Student: The target is a carbamoyltransferase C-terminal domain-containing protein from an unclassified Pseudomonas.

Target sequence: MQYQDVESLEGFDREPFTSHRAAEILSQGKILGWVQGRYELGPRALGNRSILAAPFPYDNLTKLNSIKCREGFRPIAPVCIESEMHHFFYPSSPSPFMLEFREVISQDIPAVTHIDRSARPQSVNQKQNPRLYALLKEFERITGVAVLCNTSLNFNGYGFINKISDLRSFSIQHNLDGFIFMNDIYLRKANAQ

Starting minibinder: NEEENKRKTELRTKEVGKNYGKLTPEQKEKYDKLMYKLKNGLISSKGALRSAFLLYYAVVILQ

Backbone model:
């Protein structure tokens, strides 16, 4: 079986990806890399690379910026289920390209709420990104919150990810809890770190 | 669905209630307000789940 050749990564537990399982991990406070899409590795695979986290508590803002090796106050963008935008943002119209700052009208997403109560949300529906949409739906089912932190996954000075061992190295160096790569979840072993 | 949201809310508020003494004064106010709204039908099932989960997160997951 070809996909059974995916290597175990030292220091990580591997399990099959499901939207429910990934959402459960995020709801427990873990911060995960999200590497999805047809060309998720190599020089041209700069899309579909994110770091995801619950939009609460506020400290997740600081943790995400620490992982990205930047100032702890830098804003972290929200991604929201399109049909649920009206619970969290004003205006609540779709924002698929993150072009506009919006007012955050909820107190439930502090990690993506800038000091002036603004955010630049991305809305998502099932047609636009079915896997991320399914993850958000499961996260909402567990927590009642239809929003995740969604920020770019970049190495400090390395531009892109060429292979899965790059994700391992990044996770260890920058204290990322794990990552979702294609159809698997990789979580750092608690006793190894 | 509303029944699932209500069941989850009940589970979360039960766990928060067991830890009431560990709540900050602000968290106690939020819990008391949530329980009042639930008793009087003043909150949607999804809104209740959100409030319950955030309190649960604060006293169970972050602890």
């Amino acid at each position: 079986m070809q996909y059974q050749d995916v290597e175990s990564l030292e220091g990580f537990d591997r399990e099959p990806f499901t939207s429910h399982r990934a959402a459960e991990i995020l709801s427990q406070g873990k911060i995960l890399g999200w590497v999805q899409g047809r060309y998720e590795l190599g020089p041209r695979a700069l899309g579909n690379r994110s770091i995801l986290a619950a939009p609460f508590p506020y400290d997740n803002l600081t943790k995400l910026n620490s992982i990205k090796c930047r100032e702890g106050f830098r804003p972290i963008a929200p991604v929201c289920i399109e049909s649920e935008m009206h619970h969290f943002f004003y205006p609540s119209s779709p924002s698929p390209f993150m072009l506009e700052f919006r007012e955050v009208i909820s107190q439930d997403i502090p990690a993506v709420t800038h000091i002036d109560r603004s955010a630049r949300p991305q809305s998502v529906n099932q047609k636009q990104n079915p896997r991320l949409y399914a993850l958000l739906k499961e996260f909402e089912r567990i927590t009642g919150v239809a929003v995740l932190c969604n920020t770019s996954l970049n190495f400090n000075g390395y531009g892109f990810i060429n292979k899965i061992s790059d994700l391992r190295s990044f996770s260890i160096q920058h204290n990322l809890d794990g990552f979702i790569f294609m159809n698997d979840i990789y979580l750092r072993k608690a006793n190894a770190q | 669905n509303e029944e699932e949201n209500k069941r989850k809310t009940e589970l979360r508020t039960k766990e928060v209630g067991k830890n009431y003494g560990k709540l900050t004064p602000e968290q106690k106010e939020k819990y008391d307000k949530l329980m009042y709204k639930l008793k009087n039908g003043l909150i949607s099932s999804k809104g209740a789940l959100r409030s319950a989960f955030l309190l649960y997160y604060a006293v169970v997951i972050l602890q």

Tutor: All the structures and binding outcomes here are computed predictions, with no measurements behind them.

Student: Is the binder's L49Q/R50F variant an improvement over the starting design?

Tutor: No, it's a predicted step backward. Neither design docks convincingly, so no contacts explain these helix 3 substitutions.

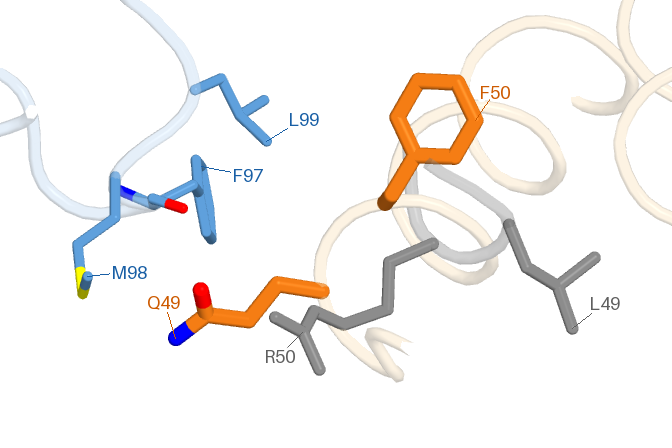
L49Q/R50F near target F97, M98 and L99, with the old binder laid onto the new pose (old side chains gray, new ones orange, target residues blue). In every panel, a dashed line is a polar contact in that particular model; a bond that most other predictions lack is treated as absent in the text.

Student: Does L49E make this a weaker binder?

Tutor: Yes, it's predicted to be weaker. Position 49 may prefer a hydrophobic side chain to a charge, but there is no reliable pose to check.

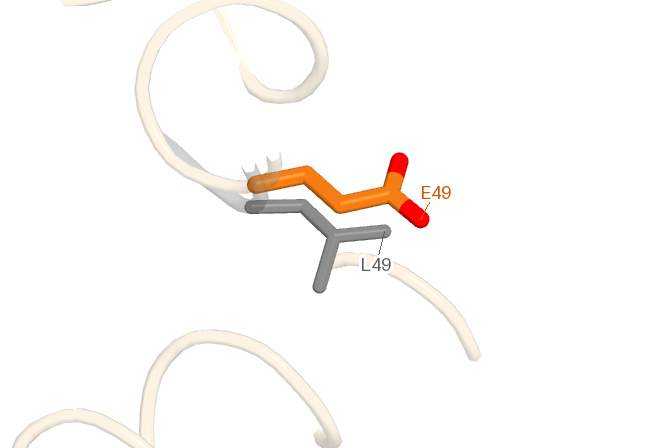
L49E, with the old binder laid onto the new pose.

Student: Does N19R/G47E retain, exceed or fall short of the starting design's binding?

Tutor: It's expected to fall short. It adds charges to helices 1 and 3, and its placement stays uncertain, so the cause is unclear.

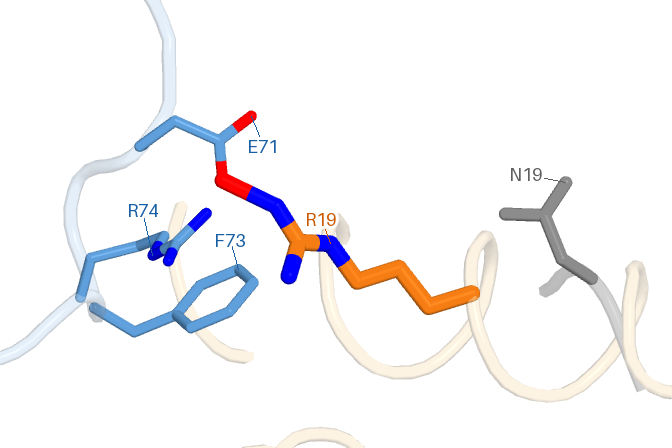
N19R near target E71, F73 and R74, with the old binder laid onto the new pose.

Student: Gain, loss or no change from K46M/L49Q?

Tutor: A predicted loss. Helix 3 gives up a positive charge and a leucine, with no dependable structure to show which matters.

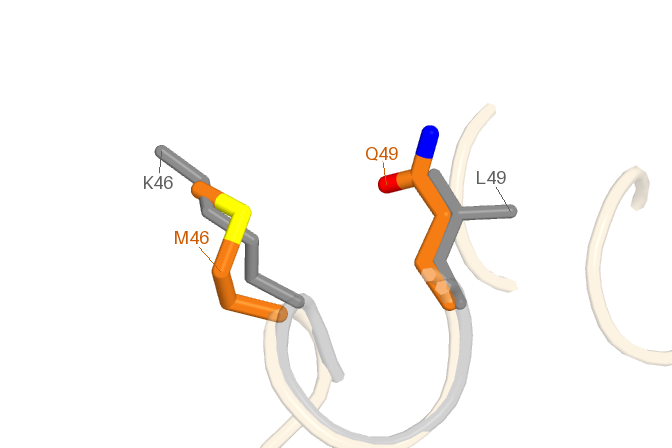
K46M/L49Q, with the old binder laid onto the new pose.

Student: Is L54I/Y57F an improvement?

Tutor: No, a computed step backward. One side chain branches closer to the backbone and the other loses its hydroxyl, but their contacts are unresolved.

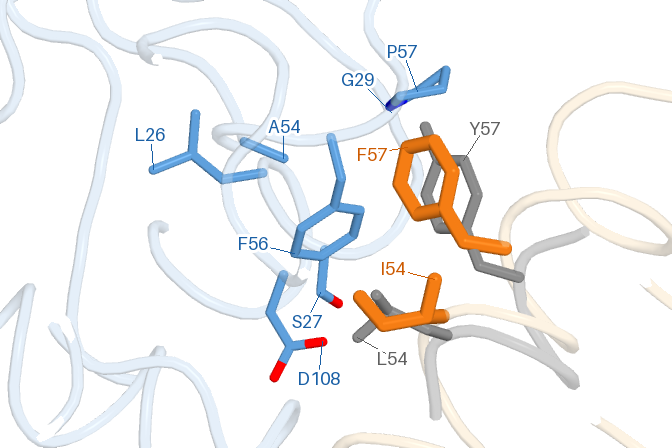
L54I/Y57F near target S27, G29, F56, P57 and D108.

Student: Does K8L/T13I weaken binding?

Tutor: Yes, in the prediction. Two polar residues in helix 1 turn hydrophobic, again without a trustworthy pose. The starting sequence remains the working design.

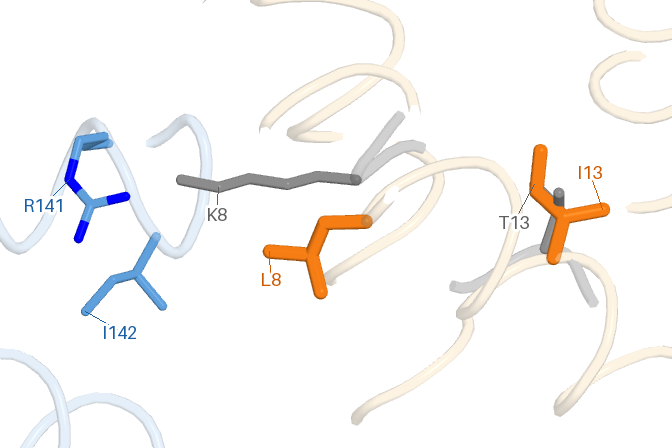
K8L/T13I near target R141 and I142.

Student: Does F53Y retain, exceed or fall short of the working design's binding?

Tutor: It's predicted to exceed it by far. Previously unplaced, the binder now docks convincingly. Its Y53, in helix 3, hydrogen-bonds with target S27, including the backbone, and rests against target S27, F56, I142 and T143. The ring probably suits this partly hydrophobic patch while the added hydroxyl fixes its position. F53Y is kept.

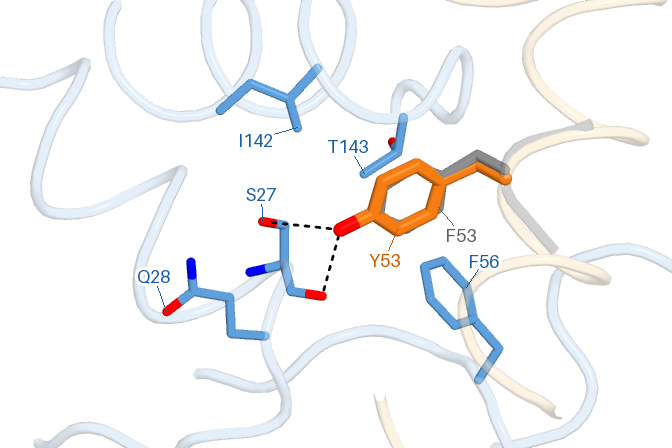
F53Y among target S27, Q28, F56, I142 and T143.

Student: Gain, loss or no change from L54T?

Tutor: A modelled loss. Binder L54 lies against target F56 and D108, whereas threonine reaches only F56. The shorter side chain probably covers less surface, and threonine also suits helices less well.

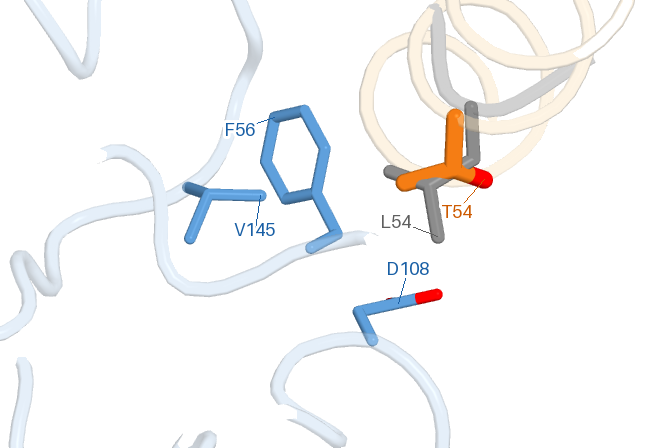
L54T near target F56, D108 and V145.

Student: Is E10A/E29K an improvement?

Tutor: Yes, a predicted improvement, and both substitutions carry forward. These positions, in helices 1 and 2, make no lasting target contact before or after. Removing negative charge or stabilizing the fold might help, but the interface doesn't say.

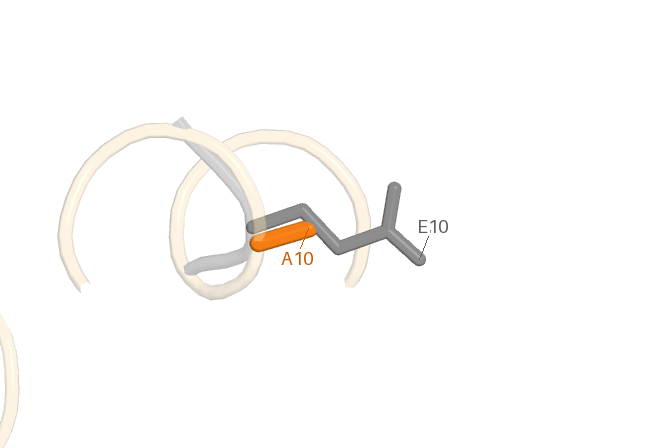
E10A, with no target residue close enough to draw.

Student: Could you tell me if N19R alone weakens binding?

Tutor: Yes, predicted binding is far weaker. Binder N19 has no regular partner on the target, yet with arginine the docking becomes uncertain. The effect may be indirect, through helix 1.

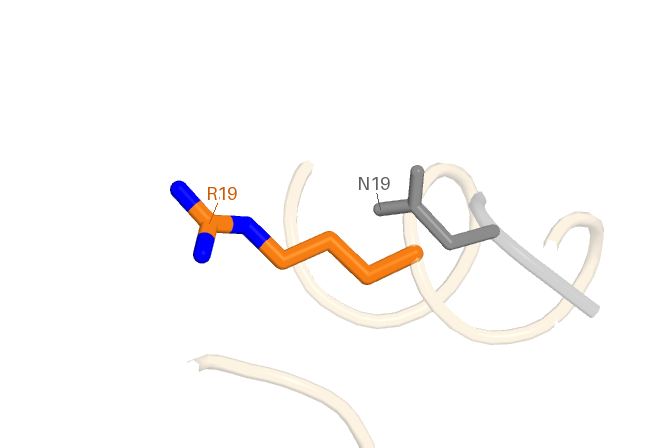
N19R, with the variant laid onto the earlier design's pose.

Student: Does E2S/R12Y match, exceed or fall short of the working design?

Tutor: It exceeds it in predicted binding, so both are kept. Binder position 2 makes no stable contact either way. Nor does R12, but Y12 hydrogen-bonds to the backbone of target I142. That bond plausibly helps, though this variant can't separate the two substitutions.

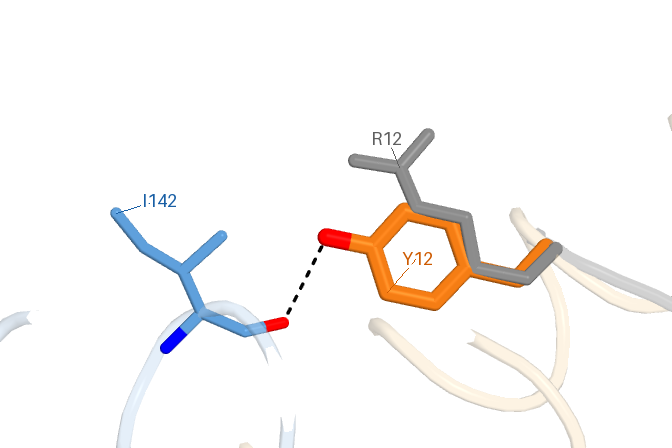
R12Y beside target I142.

Student: Gain, loss or no change from L62A?

Tutor: A computed gain, and it joins the working design. Neither side chain at this loop position, near the binder's end, consistently touches the target, so contacts leave the gain unexplained.

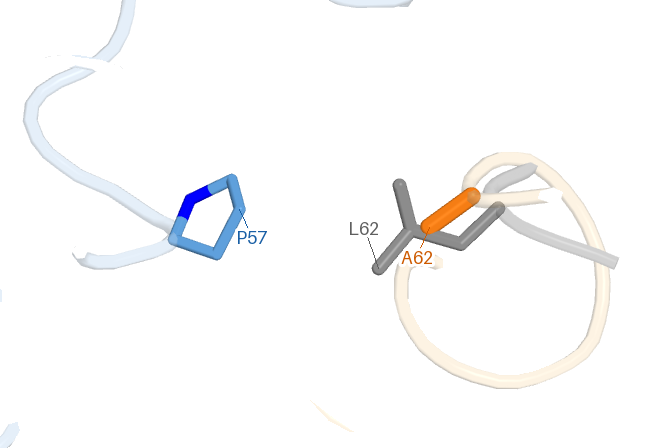
L62A near target P57.

Student: Is Y12F an improvement?

Tutor: No, a predicted step backward. Without the hydroxyl, binder residue 12 loses its bond to the backbone of target I142 and only grazes that residue. Binder Y53 also loses contact with I142, suggesting that the bond steadies neighboring packing.

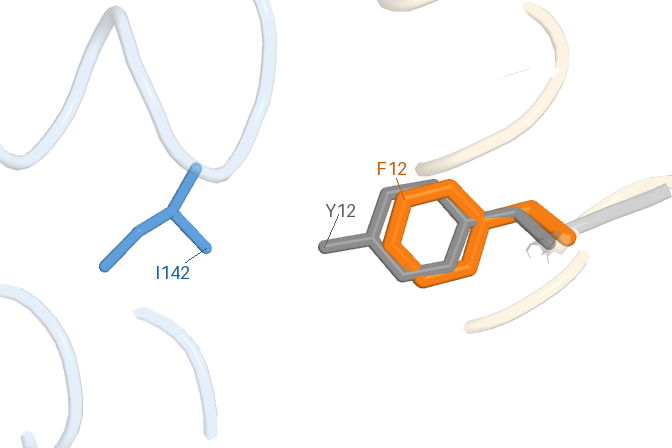
Y12F beside target I142.

Student: Does K46R/L49E make a weaker binder?

Tutor: Yes, it's expected to be far weaker. Binder K46 forms salt bridges with target E84 and E140, while L49 lies against target T143 and G144. The variant has no reliable pose. Glutamate may be unwelcome so near that acidic patch, consistent with L49E's earlier loss, but arginine's different shape could also contribute.

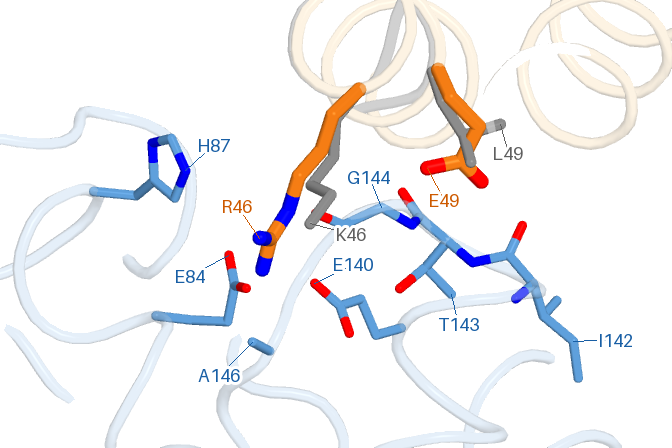
K46R/L49E near target E84, E140, T143 and G144, with the variant laid onto the earlier design's pose.

Student: Does L54T/I61S retain, exceed or fall short of the working design's binding?

Tutor: It falls far short in the prediction. Here binder T54 keeps leucine's contacts with target F56 and D108, but S61 loses isoleucine's packing against target Q28. Binder Y57 now meets Q28, and binder K8 comes near the like-charged target R141. Lost packing and repulsion may both cost something, and L54T was already unfavorable alone.

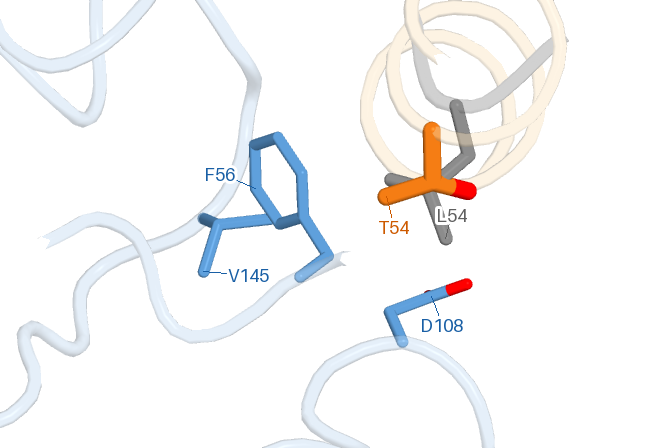
L54T near target F56, D108 and V145.

Student: Gain, loss or no change from L49F/R50H?

Tutor: A large predicted loss. Binder R50 forms a salt bridge with target D108, hydrogen-bonds to the backbone of target G144, and lies along both, plus F88 and V145. The variant no longer docks convincingly. Histidine, shorter and mostly neutral, probably can't do all that, and phenylalanine may crowd leucine's place against target T143 and G144.

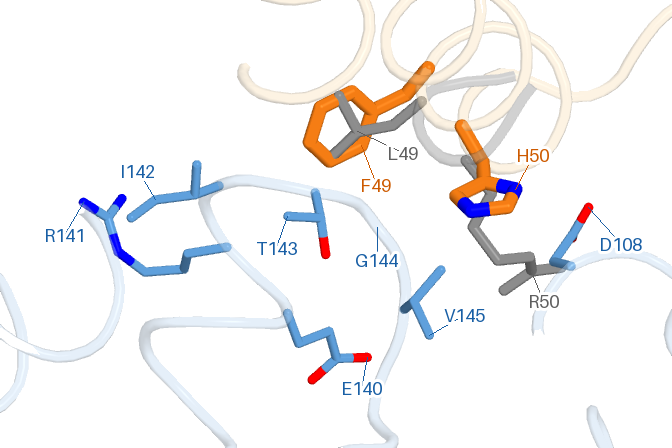
L49F/R50H near target D108, T143, G144 and V145.

Student: Is K8F/L54I an improvement?

Tutor: No, it's modelled as a big step backward. Binder K8 hydrogen-bonds to the backbone of target R141, while F8 merely leans on that residue. Binder I54 still meets target F56 and D108, but Y53 loses touch with target I142. The missing bond is a plausible cause, though isoleucine's branching may matter too.

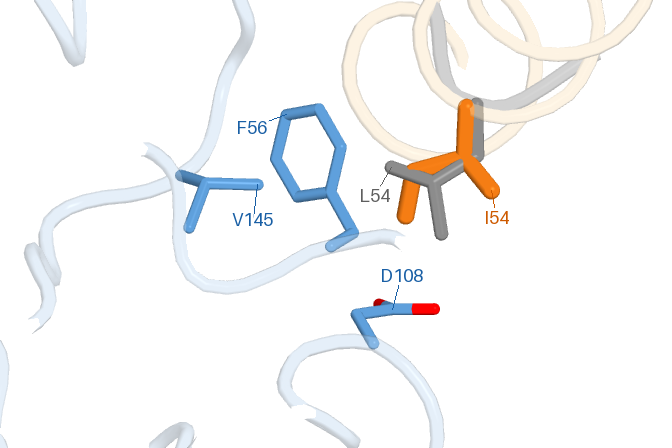
L54I near target F56, D108 and V145.

Student: Does K8Y weaken binding?

Tutor: Yes, predicted binding is far weaker. Tyrosine hydrogen-bonds to target R141 and touches target I142, but lysine's backbone bond is gone. Binder R50 also loses its packing against target F88, and binder Y53 against I142. A ring here seems to unsettle helix 3's contacts, at a cost its own don't repay.

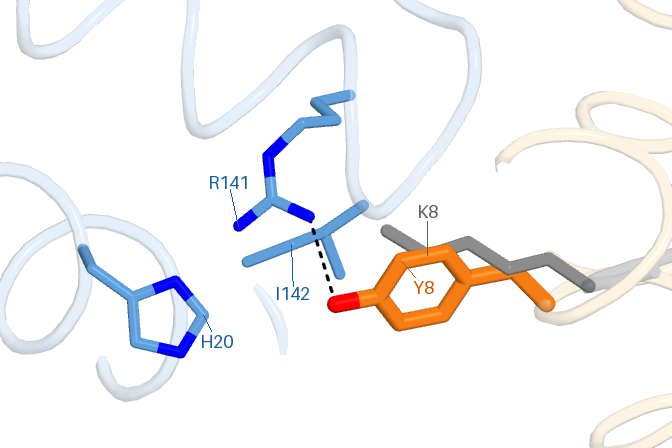
K8Y near target H20, R141 and I142.

Student: Which design comes out best overall?

Tutor: The one carrying E2S/E10A/R12Y/E29K/F53Y/L62A, predicted to bind far better than the start.

Its sequence: NSEENKRKTALYTKEVGKNYGKLTPEQKKKYDKLMYKLKNGLISSKGALRSAYLLYYAVVIAQ

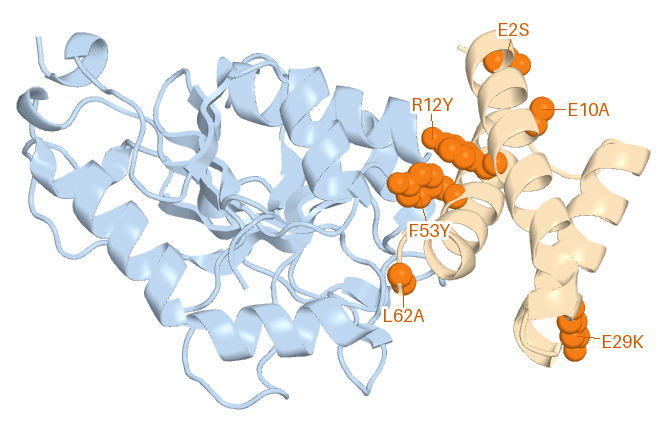
The final complex, with the target pale blue, the binder pale orange and side chains that differ from the start as orange spheres.

Student: What does this target want from a binder?

Tutor: The predictions favor an interface carried by binder helix 3, centered on a tyrosine at 53 that bonds to target S27 and packs against target F56 and I142. They favor lysine at 46 for target E84 and E140, and arginine at 50 for target D108 and the G144 backbone. Binder L49, L54, Y57 and I61 supply the surrounding packing, with Y57 against target G29, F56 and P57. Positions 46, 50, 57 and 61 change only alongside others, so their individual needs are less certain.

On binder helix 1, the predictions favor hydrogen-bond donors that reach the target's backbone: lysine at 8 for R141, and tyrosine at 12 for I142. They disfavor removing the hydroxyl at 12 or 53, an aromatic ring at 8, glutamate at 49, threonine at 54 and, although it lies outside the modelled contacts, arginine at 19.